The surface that this binder covers is made almost entirely of loops. One stretch is rich in proline, another runs through alanine, leucine and valine to a helical aspartate, and a strand contributes an isoleucine. The target is a quercetin dioxygenase-like cupin family protein from Pseudonocardiaceae, and its partner is a 68-residue minibinder. All structures and outcomes here are computed predictions rather than measurements.

Target sequence: MSELLHHPPAAGGPPPKVEILAESPGVAPVPESLVARSILVTLPPGSPGAPPHRHPGPVYAHVVKGAITFELEGAPERVIRAGEAFFEPGGDVIHYKGANHLDDEESALIATMICEPGAPALTLVGDEELAARKHLRAPR

Starting binder: MTQLEIFKKFNIPYIQKEKTLEKGLKALEGYKKAFIFNQNGTDEPTEEEKEFFKEFEKEVKKWYKENF

Computed backbone of the complex, before any changes:
């Protein structure tokens, strides 16, 4: 009878590892009309990704394979590798590069965007505007 | 420039890196599908997009004929 009352708790296996991969400052209140869209982006070896563009809302992205060369307006480019994440505020900020960093392997990322229903995933930025905004781009 | 014209200008050098017409058209098809999805949220092109890509494909074919 007393043996049932003396069960040690299940031995703690190693505790789960919990890490914040991305967090955005200053997110405005989310209206009920917004949608969240997650897409898988697969980039063939050497792919340049999309041309310079803007997003209609914030984007949280996680690299699931390979590596991405990422450049956002106002910050120097950096390489984001599998297991890592990046954040884009959207709106007026230009996303200059989202290229496959690898010339010989595929890279992939999952992007989750919060935006108005029906908004295009991105809007390309033309040469005149890129020239006008050159001063906002980080030194190379 | 229109969104389609910006897309075309950006992607031309990446298409032209391919050594054959067949590979160049395959590259164009991949970039085109991504553009259509990003703009429209579906795989379905608009009528304007259909006409634009029909003409862009002709230009790619001409370039390979003249350069290879």
């Amino acid at each position: 009878m007393s043996e049932l009352l003396h069960h040690p708790p299940a031995a703690g296996g190693p505790p789960p590892k919990v890490e914040i991969l991305a967090e955005s400052p200053g997110v405005a209140p989310v209206p009920e009309s917004l949608v969240a869209r997650s897409i898988l982006v697969t980039l063939p070896p050497g792919s340049p990704g999309a041309p310079p563009h803007r997003h209609p809302g914030p984007v949280y992205a996680h690299v699931v394979k390979g590596a991405i060369t990422f450049e956002l307006e106002g910050a120097p480019e950096r390489v984001i590798r599998a297991g890592e994440a990046f954040f884009e505020p959207g709106g007026d900020v230009i996303h200059y590069k989202g290229a496959n960093h690898l010339d010989d392997e595929e890279s992939a990322l999952i992007a989750t965007m919060i935006c108005e229903p029906g908004a295009p995933a991105l809007t390309l930025v033309g040469d005149e505007e890129l020239a006008a905004r050159k001063h906002l781009r980080a030194p190379r | 420039m229109t969104q389609l014209e910006i897309f075309k200008k950006f992607n031309i050098p990446y298409i032209q890196k391919e050594k054959t017409l067949e590979k160049g058209l395959k590259a164009l098809e991949g970039y085109k599908k991504a553009f259509i999805f990003n703009q429209n949220g579906t795989d379905e092109p608009t009528e304007e997009e259909k006409e634009f890509f029909k003409e862009f494909e002709k230009e790619v074919k001409k370039w390979y004929k003249e350069n290879f």

On the binder's first helix, Gln3, Ile6 and Lys9 follow the target from Thr123 to Asp127, while Phe10 and Tyr14 meet the target's Pro48–Pro52 loop. On its second helix, Phe35 rests against target Leu124, Phe37 against target Ile39, and Asn38 against target Ala121 and Leu122. Each variant is compared with the parent sequence, the best design up to that point.

For binding to the target, F10V+Y31W is predicted to be neutral. Binder Phe10 spans target Pro48, Ala50, Pro51 and Pro52, whereas valine reaches only Pro51, and binder Ile6 and Lys9 also lose some packing. Tryptophan at binder position 31 covers target Pro48 and Gly49, where tyrosine only grazes Pro48. Gain may offset loss, though neither replacement is tested alone, and the parent sequence stands.

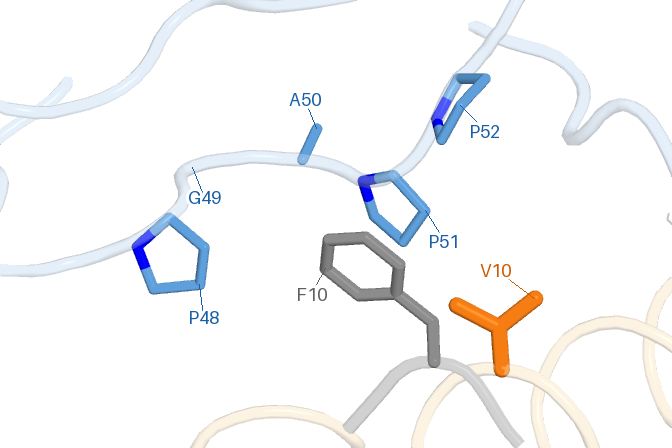
F10V beside target Pro48 to Pro52, with the old side chain gray, the new one orange and the target's residues blue. Each close-up shows one of several predicted models, with close polar atoms joined by dashes; the discussion ignores those that don't recur across predictions.

The N38A variant shows improved predicted binding. Alanine keeps the backbone-to-backbone hydrogen bond with target Ala121 and the contact with Leu122, although it no longer packs against Ala121. Elsewhere, binder Tyr31 settles onto target Pro48. A methyl group plausibly suits this nonpolar stretch better than an amide, which is costly to strip of water. N38A enters the parent sequence.

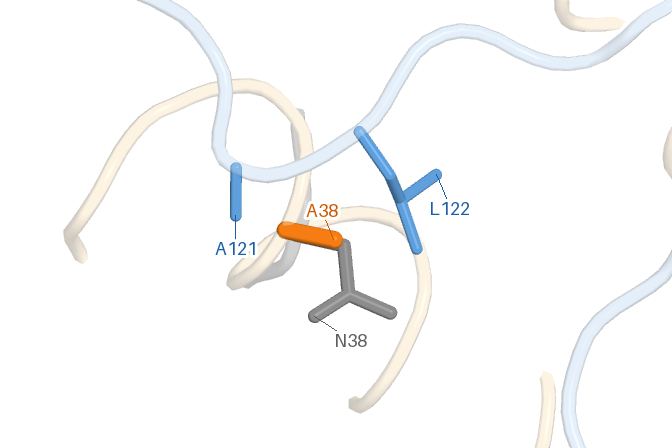
N38A beside target Ala121 and Leu122.

For predicted binding, Y14F is inconsequential and is not retained. Either ring lies against target Pro48, which suggests that the tyrosine hydroxyl contributes little.

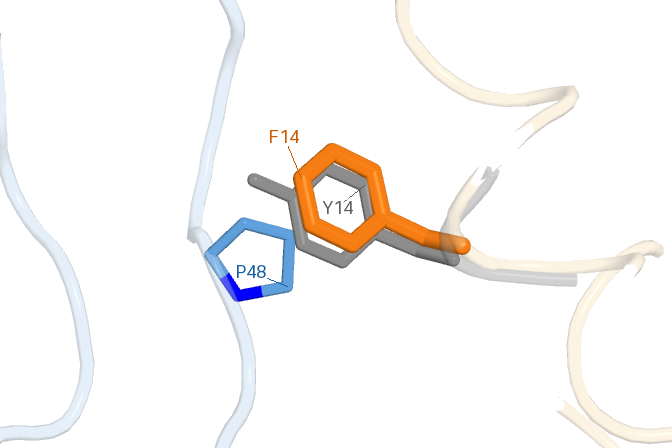
Y14F beside target Pro48.

In short, Q3W+F37M is expected to bind far worse. In the parent sequence, Gln3 lies along target Thr123 and Leu124 and hydrogen-bonds to the Leu124 backbone, while Phe37 meets target Ile39. The variant cannot be placed reliably on the target. A bulky indole may not fit the glutamine's site, but the loss cannot be assigned to either replacement.

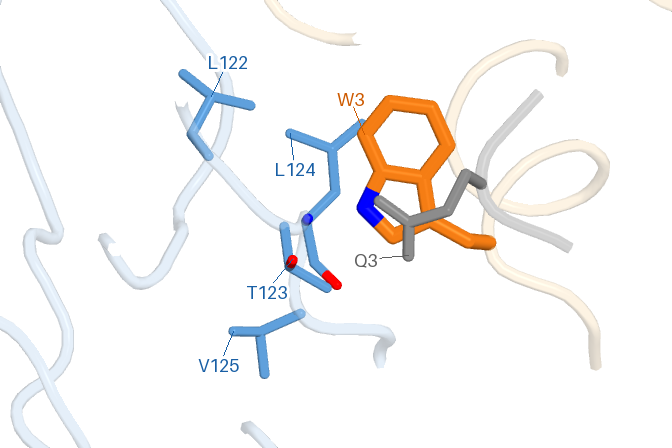
Q3W, laid onto the parent's pose, beside target Leu122 to Val125.

Q3E makes a far worse binder in the prediction. Glutamate keeps the contacts with target Thr123 and Leu124, including the hydrogen bond, so these do not explain the result. One possibility is the cost of partly burying a charge where a neutral amide sits.

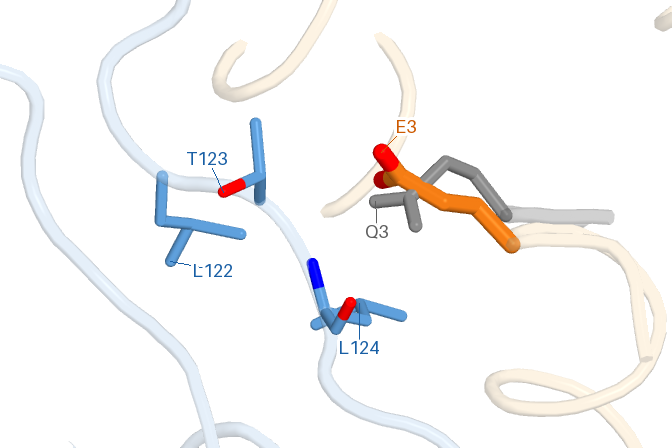
Q3E beside target Leu122, Thr123 and Leu124.

When F35Q is modeled, the complex is greatly destabilized. Binder Phe35 normally leans on target Leu124, and with glutamine no dependable binding arrangement emerges. The polar amide probably makes a poor partner for leucine, and the ring may also support the binder's own fold.

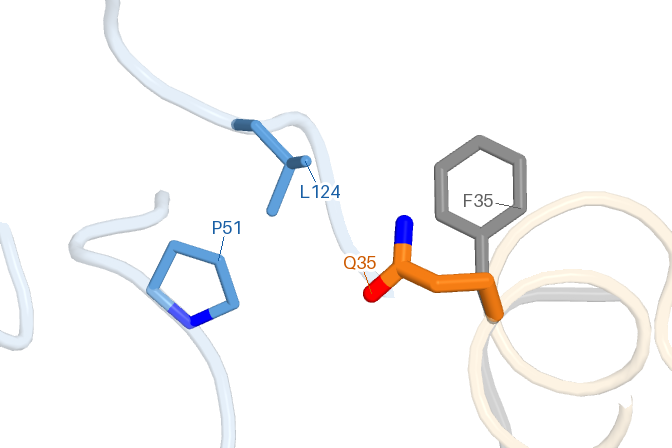
F35Q, laid onto the parent's pose, beside target Pro51 and Leu124.

For binding to the target, F10Y is predicted to be detrimental. Tyrosine holds on to target Pro51 and Pro52 but gives up Pro48 and Ala50. Accommodating the hydroxyl seems to draw the ring away from part of the loop.

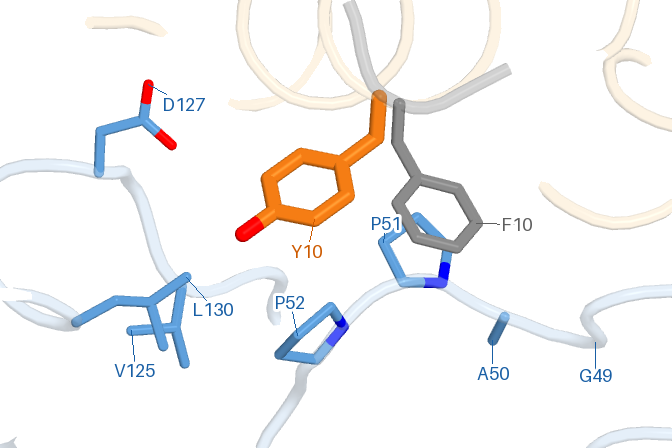
F10Y with target Gly49 to Pro52, Val125 and Asp127.

The F7Y+F10Y variant shows greatly reduced predicted binding. Binder Tyr10 again meets only target Pro51 and Pro52, while binder residue 7 merely brushes target Leu124 with either ring. Since F10Y alone costs less, F7Y appears to add a penalty that the contacts leave unexplained.

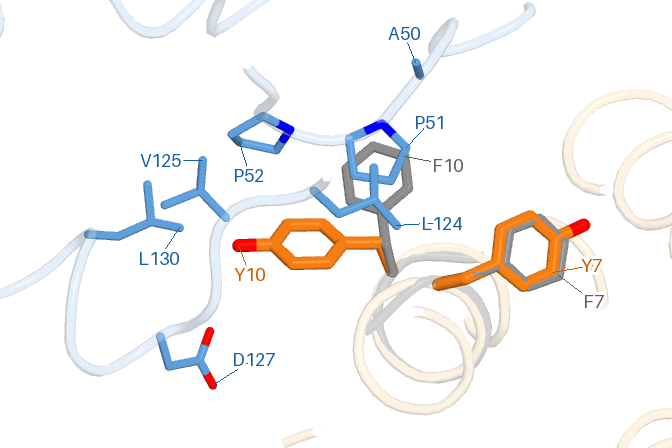
F7Y+F10Y with target Ala50 to Pro52, Leu124 and Val125.

For computed binding, Y14H+Q39M proves beneficial. Histidine preserves the tyrosine's contact with target Pro48. On the binder's second helix, Gln39 scarcely reaches target Pro120 and Leu122, whereas methionine fits against Leu122. A flexible, nonpolar chain meeting leucine is a plausible source of the gain, but the two replacements are not tested separately. Both join N38A in the parent sequence.

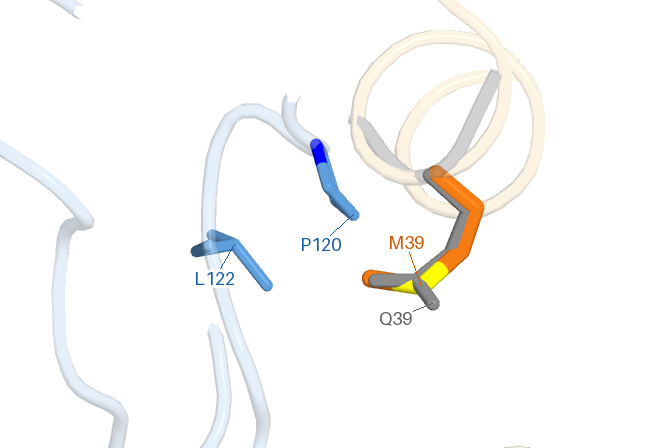
Q39M beside target Pro120 and Leu122.

The short verdict on K9L is far worse expected binding. Binder Lys9 lies against target Asp127 and forms a salt bridge with it, while leucine finds no lasting contact with the target. This charge pair appears to be an important anchor on an otherwise largely nonpolar surface.

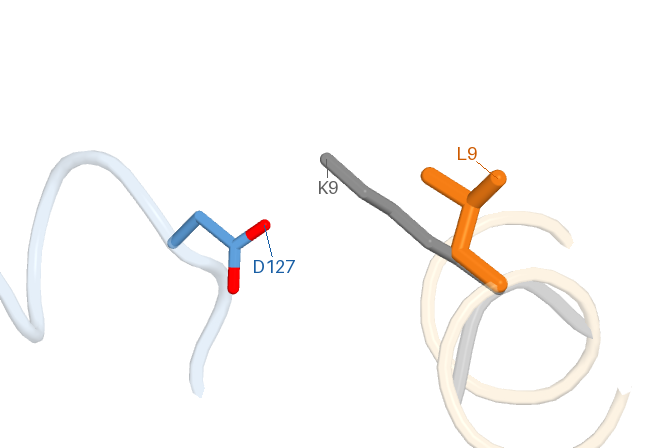
K9L beside target Asp127.

N11Y gives a better predicted binder. Asparagine at this first-helix position only skims target Pro51. Tyrosine reaches both Pro48 and Pro51 and hydrogen-bonds to the backbone of target Gly49. Aromatic faces associate well with proline rings, and glycine leaves its backbone accessible, so both ring and hydroxyl probably help. N11Y is carried forward.

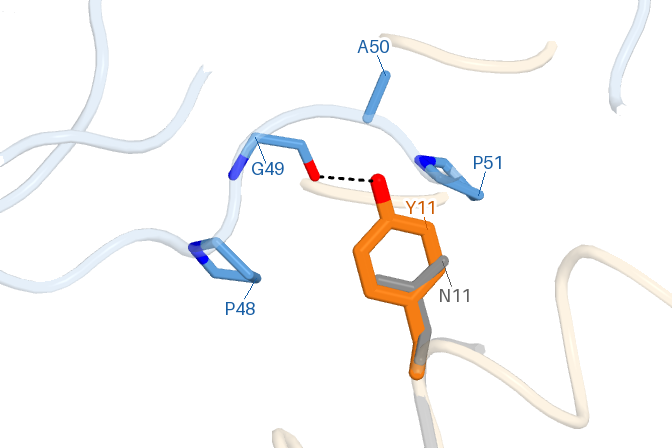
N11Y beside target Pro48 to Pro51.

When I6Y is modeled, the complex is destabilized. Binder Ile6 fits along target Leu124, Val125 and Gly126. Tyrosine misses Val125, and binder Lys9 loses its packing against target Asp127, as though the larger ring disturbs the seating of the first helix.

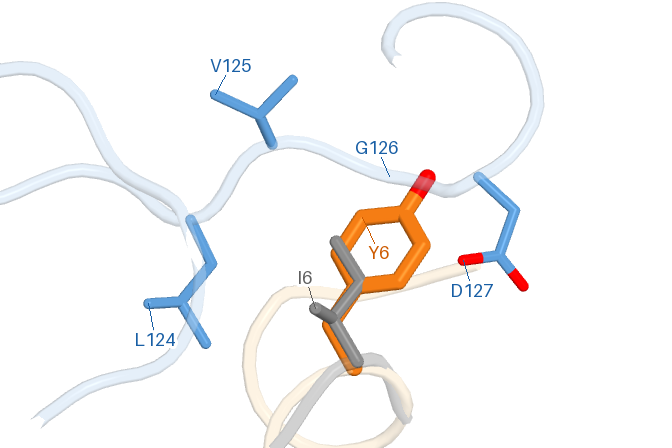
I6Y beside target Leu124 to Asp127.

For binding to the target, F10L+Y11W is predicted to be strongly detrimental. Of the phenylalanine's partners, leucine retains only target Pro51. Tryptophan still covers target Pro48 and Pro51 but lacks the hydrogen bond to Gly49. Binder Ile6, Lys9 and Tyr31 also lose packing, although binder Met39 gains target Pro120. Either replacement, or both, could be responsible.

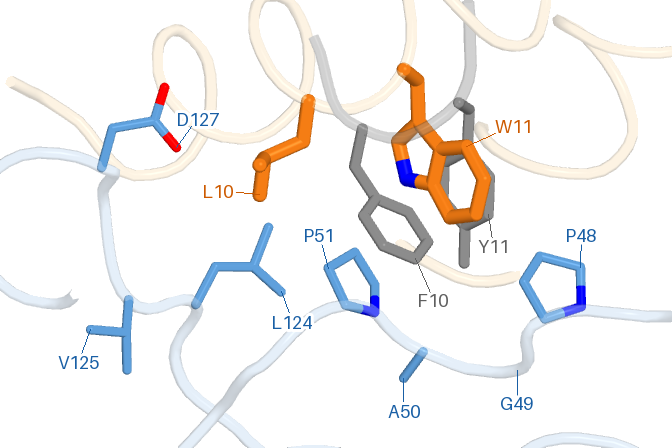
F10L+Y11W with target Pro48 to Pro51, Leu124, Val125 and Asp127.

The A38P variant shows sharply reduced binding in the model. The backbone hydrogen bond with target Ala121 and the contact with Leu122 both persist, so the contacts offer no explanation. Proline restricts the backbone and lacks an amide hydrogen, which may strain the binder's second helix.

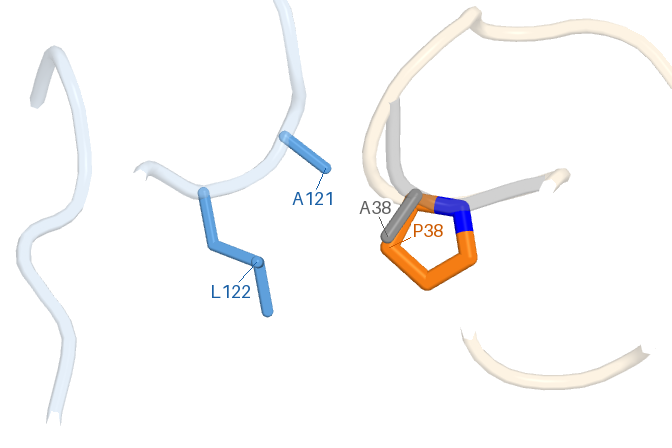
A38P beside target Ala121 and Leu122.

For predicted binding, Q3K is harmful. Lysine loses both the contact with target Thr123 and the hydrogen bond to Leu124, which it now hardly reaches. Binder Ile6 parts from target Val125, and a new contact between binder Met1 and target Asp127 does not compensate. With both charges faring poorly, the site seems to prefer a neutral amide.

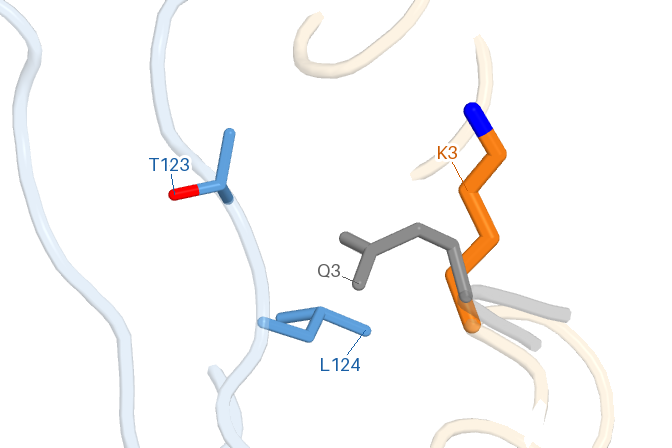
Q3K beside target Thr123 and Leu124.

Put briefly, A38V is expected to bind worse. Valine keeps the hydrogen bond with target Ala121 and the contact with Leu122, but neighboring binder Phe37 comes away from target Ile39. A branched side chain, bulkier than alanine and less suited to a helix, may shift this part of the binder.

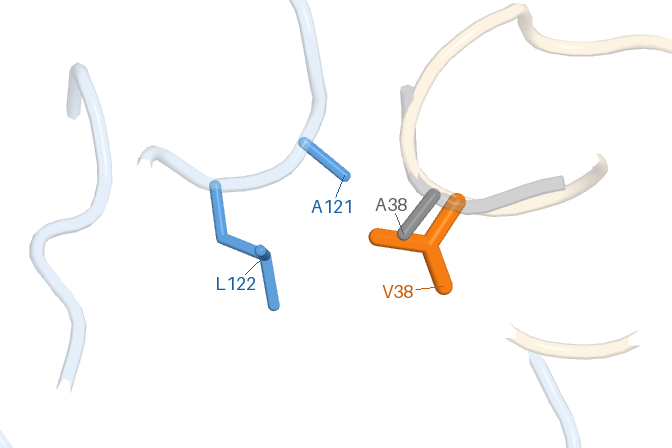
A38V beside target Ala121 and Leu122.

The best design overall carries N11Y+Y14H+N38A+Q39M. Its interface is modeled with confidence, and it is predicted to bind far better than the starting binder.

Final sequence: MTQLEIFKKFYIPHIQKEKTLEKGLKALEGYKKAFIFAMNGTDEPTEEEKEFFKEFEKEVKKWYKENF

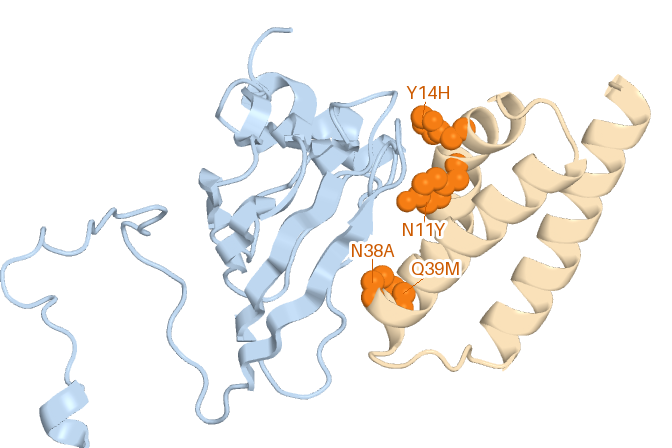
The whole final complex, with the target pale blue, the binder pale orange and the side chains that differ from the start as orange spheres.

The predictions favor a binder that covers both target loops with closely fitted side chains and adds a few precise polar contacts. Over the target's Pro48–Pro52 loop, they favor phenylalanine at binder position 10 for broad coverage and tyrosine at 11 for its ring and its hydrogen bond to target Gly49. Binder positions 14 and 31 add rings against target Pro48, and 14 appears tolerant of tyrosine, phenylalanine or histidine.

Along the target's Ala121–Asp127 stretch, the preferred binder has neutral Gln3 to bond to the target backbone, aliphatic Ile6 to lie along it, and positive Lys9 to pair with the aspartate. Its second helix offers nonpolar Phe35, Phe37 and Met39 to target Leu124, Ile39 and Leu122 respectively, though only Phe35 is tested alone, and places a small, helix-friendly alanine at 38.

The replacements to avoid in the binder are a charge at 3, a bulky ring at 6, loss of the charge at 9, added hydroxyls at 10 and probably 7, a polar amide at 35, and proline or branching at 38. Smaller side chains at 10 cover less of the target's proline loop, and neither variant containing one improves predicted binding.